# A minibinder against the tryptophan-bearing strand of centrosomal protein 97

A lone tryptophan sits on a short strand near the end of this segment of centrosomal protein 97, the target of a 79-residue minibinder. All structures here were computed, and every statement about binding is a prediction drawn from the modelled interface, not a measurement.

Target sequence: MNGQVVLLPDGLLPLGPVLDLSARGMQKLDPSFMCSEDTHTLILDRNNIMKLDHLERSPGLQQLSVAGNRLVRMMGVSRLTELRVLNLPNNSIGYIEGLRDLPHLKWLNLSGNNIKHPTDRSGSIL

Starting binder: MKLVVLPLSPIPVEDLEENIPDYFFVGPKNEDGTLDYLERVDVEPGEDLEEVLERIRKRYAKEYGLSEDEVEFIEVEIP

Predicted complex (target, then binder):
Amino acid sequence: MNGQVVLLPDGLLPLGPVLDLSARGMQKLDPSFMCSEDTHTLILDRNNIMKLDHLERSPGLQQLSVAGNRLVRMMGVSRLTELRVLNLPNNSIGYIEGLRDLPHLKWLNLSGNNIKHPTDRSGSIL
Amino acid sequence: MKLVVLPLSPIPVEDLEENIPDYFFVGPKNEDGTLDYLERVDVEPGEDLEEVLERIRKRYAKEYGLSEDEVEFIEVEIP
């Protein structure tokens, strides 16, 4: 698998403190959700999340993984302006959006979403 | 290998009082036409875009064990 080596010249960013909430049967984050101030990585893999809400209280995240969920849009991450890695494989996302809101984003994994037309007809989303 | 380039349209500098950096995303296109992975590539002011693209070609060729002429850029049309 070529993912890490191909995507960044020097590999992935160092994982800081990690909060791993994978495989908890979650359908959404609690409205009061907040990572601790020094958490850099949040893992929400293998839940049942359809919409990324309530991440605005965790603006210091640098890496977010939401693999194996039920997302149909990339929305909900626009407040994570420090984000450098966004890992969204195996969801139902139909197109790429919101990259202008993520000025530090370096790496985006959308495998398993079957995206063949990366922008919708507007193109303005990028 | 086909490398898809997604140009982002920067906001024109004259509409803002600060420079907006030029950048684009690049990623390999699978044989079935899907895009799985994208990485950001920044273009510094004054850099030659052709030199930036050649560095990317060399890096992808090395990482995938290909010769440089086996890596082809494909610009995705903005509808």

In the starting model, the binder's third strand and the loop before it ran alongside the target. Binder residues L35, D36, L38 and R40 made backbone hydrogen bonds to it, while binder Y37 lay against that tryptophan, W107. Each round mutated the best binder so far, called the parent sequence.

## The central loop and its surroundings

Round 1 combined D to W at position 32 with Y to Q at position 64. The loop aspartate had grazed target K116, and the tyrosine, on the second helix, had rested on target N2. Modelled against the target, the variant showed a large loss in affinity and was dropped. It could not be placed reliably, and either the added bulk or the missing tyrosine ring could have been responsible.

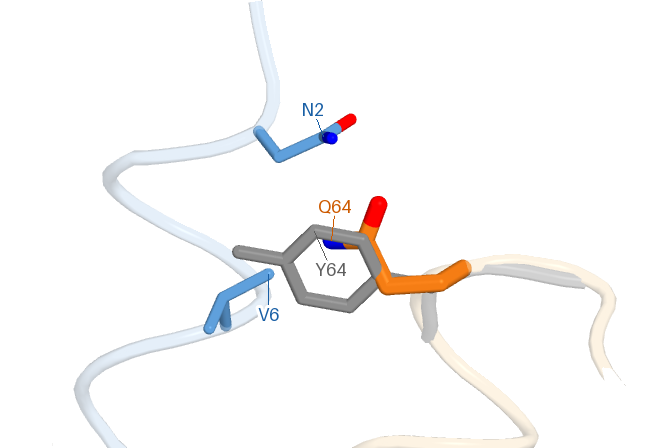
Y to Q at position 64, overlaid on the parent's pose near target N2 and V6, with the old side chain gray, the new one orange and target residues blue. Each close-up shows one of several predicted models, with close polar atoms joined by dashes; the text follows the consensus of the predictions, so the two can differ.

Round 2 paired D to Y at position 36 with Y to L at position 60. The aspartate had made backbone hydrogen bonds to target L110 and S111 and leaned on the latter, while the helical tyrosine had no consistent partner. Predicted binding was greatly diminished in this mutant, and no dependable pose emerged. I suspected position 36 because it lay in the interface, though the pair could not settle that.

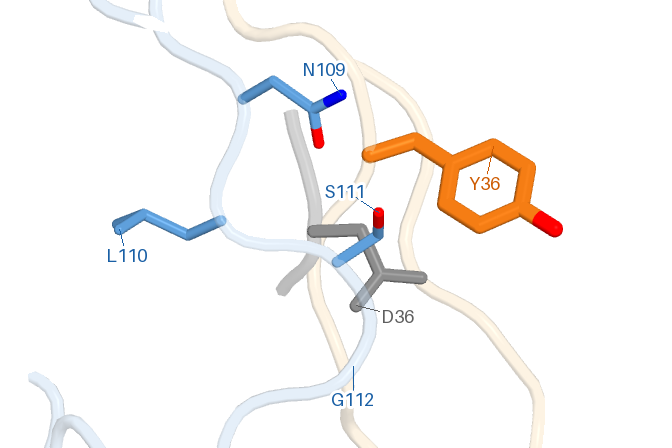
D to Y at position 36, beside target N109, L110, S111 and G112.

Round 3 introduced K to V at position 29, in the loop, and E to L at position 75, on the fourth strand. Neither original residue had held a lasting contact. The pair was predicted to be favorable for binding and entered the parent sequence. The binder shifted, with its V29 settling against target H117, its L75 brushing target L126, and its Y37 leaving target S111. Nonpolar side chains plausibly suited the histidine ring and the leucine better than charged ones had, but neither mutation could be credited alone.

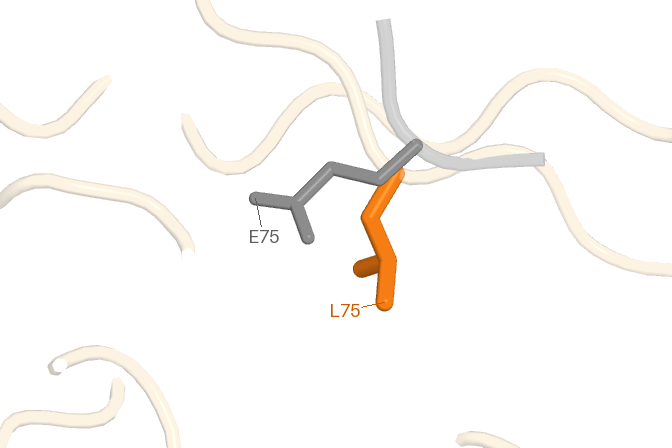
E to L at position 75, with the old binder overlaid on the new pose and no target residue near enough to draw.

Round 4 tried D to P at position 36 with E to V at position 77. The aspartate's backbone had still been bonded to target L110 and S111, whereas the glutamate had no regular contact. This binder was predicted to hold the target far more loosely, and it had no trustworthy pose. Proline lacks an amide hydrogen and restricts the backbone, so it may have disrupted the pairing, although the valine's share was unknown.

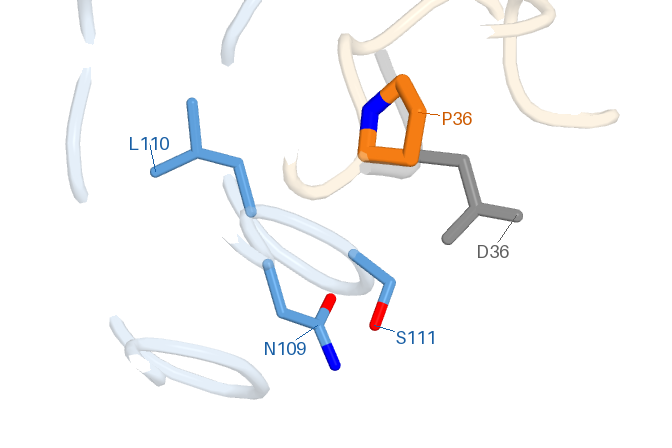
D to P at position 36, overlaid on the parent's pose beside target N109, L110 and S111.

## The paired strand and the periphery

Round 5 changed D to T at position 48, a loop site with no sustained target contact. The variant was expected to bind more avidly than the parent sequence, and the mutation was carried forward. The threonine found no partner on the target either, so the contacts did not explain the gain.

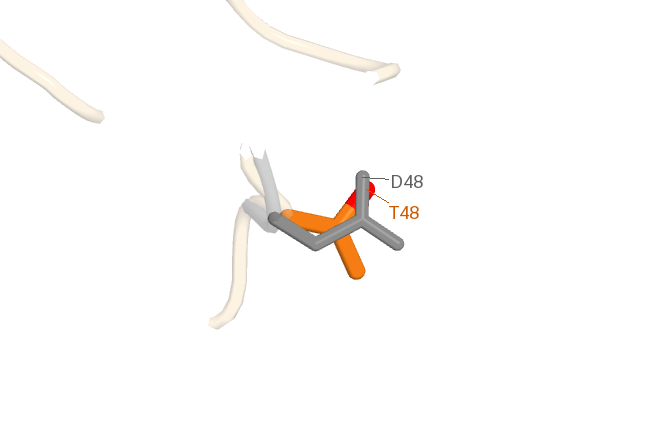
D to T at position 48, with the old binder overlaid on the new pose and no target residue within drawing range.

Round 6 made E to P at position 72, where the fourth-strand glutamate had not engaged the target consistently. The computed result was a loss in affinity. The proline only skimmed target L126, and binder V76 came away from target P118. Proline often distorts strands, which might account for a lost contact several residues along.

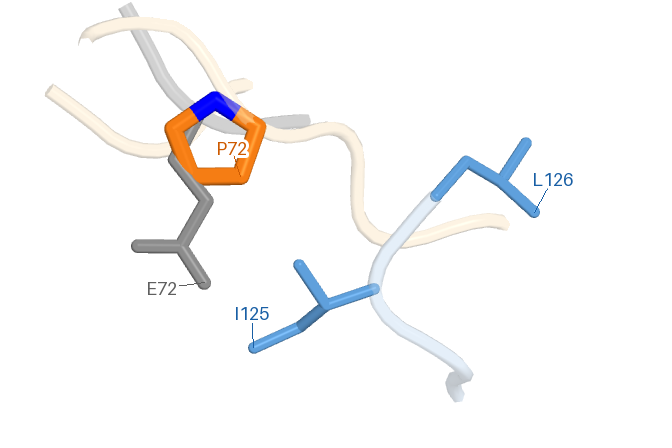
E to P at position 72, near target I125 and L126.

Round 7 tested D to S at position 36. The aspartate had nestled against target S111 and bonded through its backbone to both that residue and target L110. The mutant's predicted binding was sharply diminished. Serine still touched target S111 but kept only the bond to L110. Binder T34 also lost target N114, although binder L35 gained contact with target I115. Since the tyrosine, proline and serine variants all fared badly, I inferred that aspartate helped shape this loop for pairing, even though the bonds to the target came from its backbone.

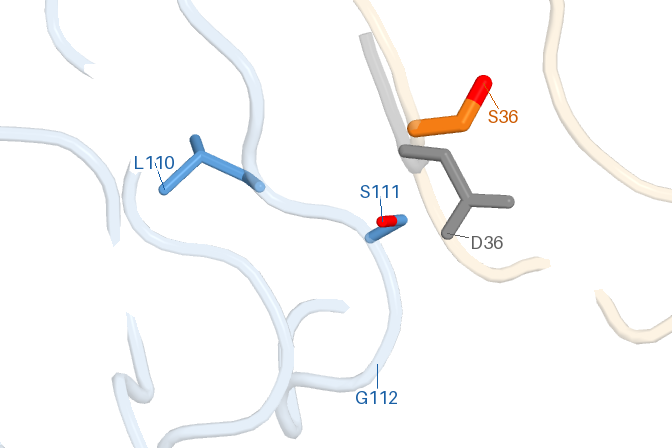
D to S at position 36, beside target L110, S111 and G112.

Round 8 changed I to W at position 78, near the binder's end, where isoleucine had lain against target I96. The mutation was predicted to be roughly neutral for binding and was not kept. The tryptophan reached target L99 and R100 instead, apparently trading one patch of contact for another of similar worth.

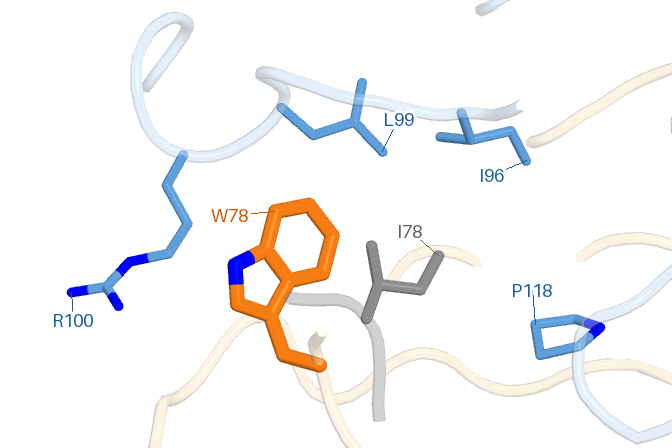
I to W at position 78, with target I96, L99, R100 and P118.

Round 9 tried E to N at position 72, again replacing the glutamate that lacked a stable partner. This version was modelled as binding the target more loosely. The asparagine made only a glancing contact with target G123, which explained little. With both proline and asparagine falling short, the glutamate's charge or its better tolerance of strand geometry may have mattered.

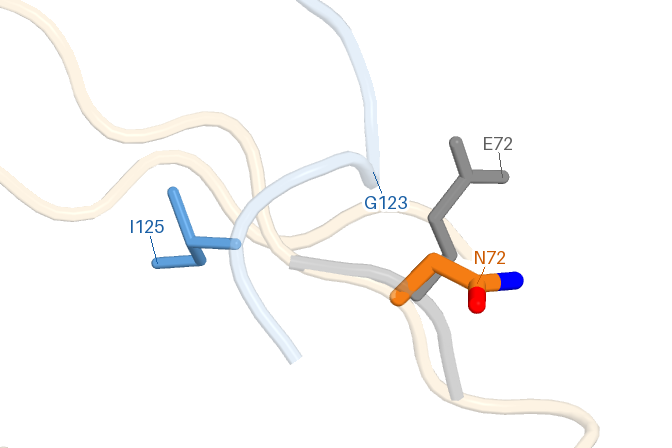
E to N at position 72, near target G123 and I125.

Round 10 made L to D at position 38, on the third strand. The leucine had sat against target L108 and paired with its backbone. The variant was expected to bind far less avidly than the parent sequence, and no convincing placement was found. The likely cost was putting a carboxylate, which needs water or polar partners, against a hydrophobic surface.

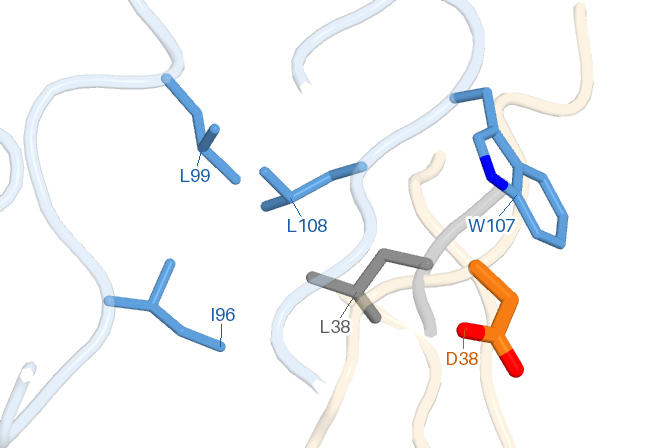
L to D at position 38, overlaid on the parent's pose among target I96, L99, W107 and L108.

## The second helix and the target's two ends

Round 11 changed L to M at position 53, a helical residue without a persistent target contact. Against the target, the variant showed essentially no change in computed affinity and was set aside. Methionine likewise formed no lasting contact, and probably served the helix much as leucine had.

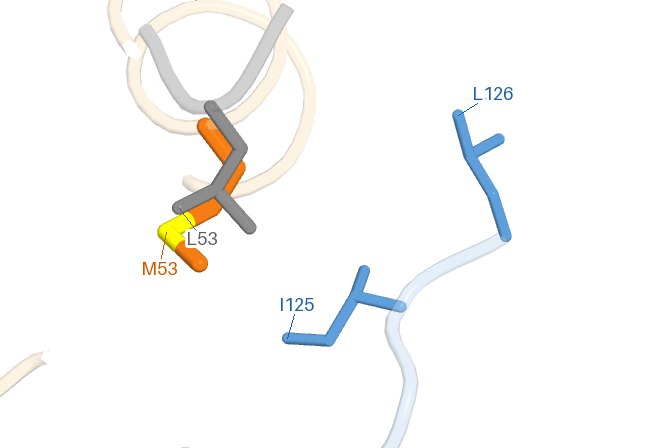
L to M at position 53, with target I125 and L126.

Round 12 made R to K at position 55, another helical site with no regular partner. Predicted binding was preserved in this mutant, and the parent sequence stood. The lysine stayed unengaged, while binder E63 gained a hydrogen bond to the backbone of target M1. The swap conserved charge, and a bond to a presumably mobile chain end may have been worth little.

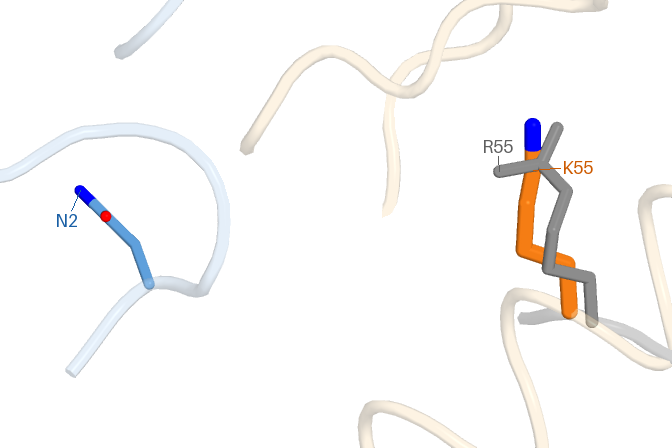
R to K at position 55, near target N2.

Round 13 combined V to I at position 29 with E to P at position 77. The valine had rested on target H117, and the glutamate now lightly touched target R121. The pair was predicted to be unfavorable for binding. Isoleucine kept the histidine contact, proline grazed target S122, and binder F73 and L75 gained backbone hydrogen bonds to target L126 and S124, respectively. Those added bonds left the decline unexplained, and neither mutation could be singled out.

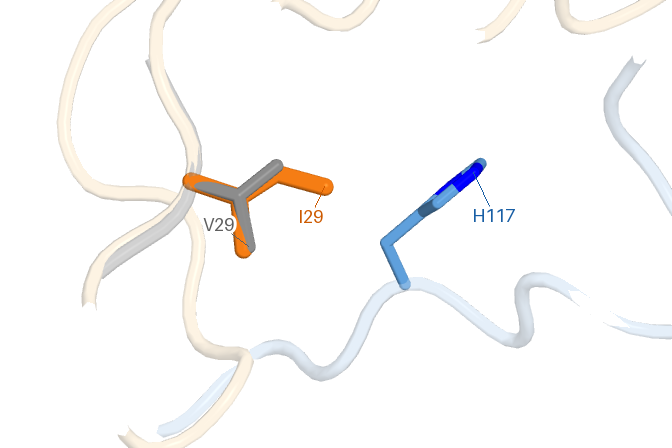
V to I at position 29, beside target H117.

Round 14 changed V to A at position 76, where the fourth strand met target P118. With this mutation, the binder was predicted to hold the target more tightly, and it became the parent sequence. Alanine still lay against the same proline. Perhaps a methyl group fitted the ring more comfortably than a branched side chain, though no new contact confirmed it.

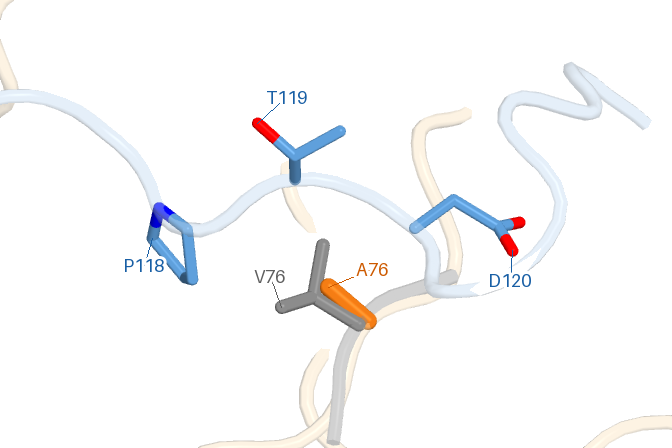
V to A at position 76, beside target P118, T119 and D120.

## The target's tryptophan and histidine

Round 15 made Y to Q at position 37, whose ring had covered target W107 and N109. The variant was expected to bind much less avidly than the parent sequence. Glutamine reached both residues, but binder T34 lost target N114 and I115, and binder D36 lost its backbone bond to target S111. Binder L35 gained contact with target I115. The broad aromatic ring probably matched the tryptophan, and steadied the neighboring loop, in a way that a flexible amide could not.

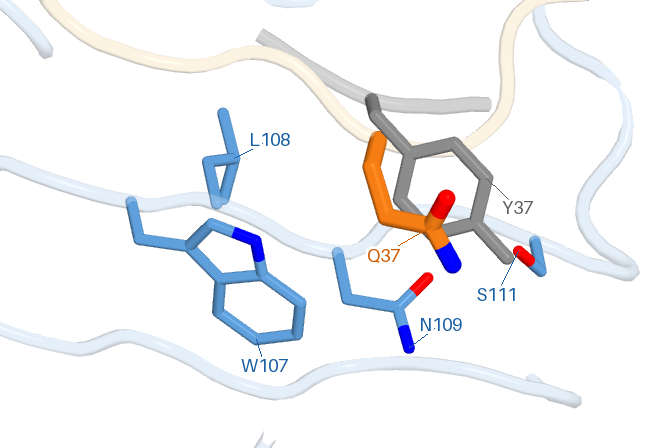
Y to Q at position 37, with target W107, L108, N109 and S111.

Round 16 changed G to S at position 33, where the loop made a backbone hydrogen bond to target H117. The variant showed about the same computed affinity and was not adopted. Serine retained the bond, and binder I74 picked up a contact with target D120. The loop evidently had room for a small side chain but no need of it.

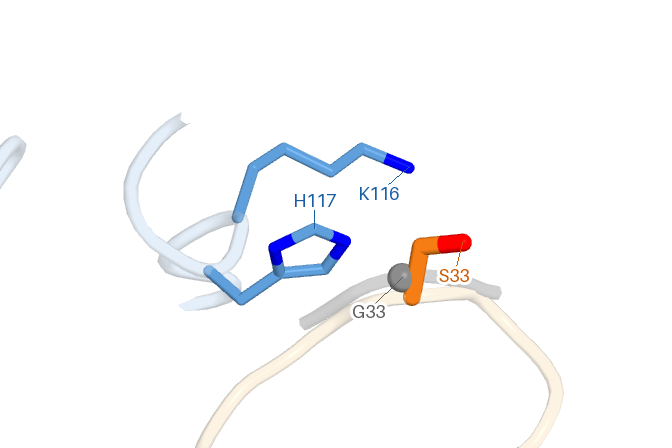
G to S at position 33, beside target K116 and H117.

## The interface as a whole

The best design came from round 14 and was predicted to bind far better than the start. It carried K to V at position 29, D to T at position 48, E to L at position 75 and V to A at position 76, and its interface was modelled with confidence.

Final binder: MKLVVLPLSPIPVEDLEENIPDYFFVGPVNEDGTLDYLERVDVEPGETLEEVLERIRKRYAKEYGLSEDEVEFILAEIP

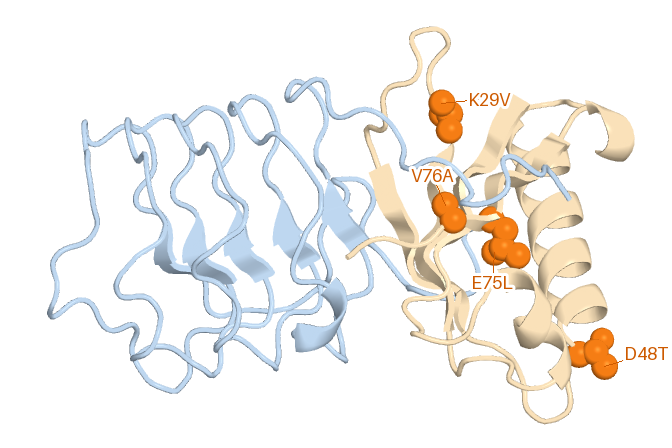
The whole final complex, with the target pale blue, the binder pale orange and side chains that differ from the start as orange spheres.

The predictions favored a binder that paired its backbone with target K106, L108, L110 and S111, then followed the target's loop through I115 and H117. Three consecutive binder residues appeared to carry that arrangement: aspartate at 36 to shape the loop, aromatic tyrosine at 37 against target W107 and N109, and hydrophobic leucine at 38 against target I96 and L108. Binder L8, F25 and I78 extended the nonpolar contact across target I96, L99 and L105.

Around that center, the models preferred a small alanine at binder position 76 against target P118, nonpolar residues at 29 and 75 taken together, and threonine at 48 for reasons that remained unclear. They argued against replacing the aspartate at 36 or the glutamate at 72, giving up the ring at 37, or putting a negative charge at 38. Every variant with an added proline fared worse, and extra hydrogen bonds to the target's ends were not enough to improve predicted binding.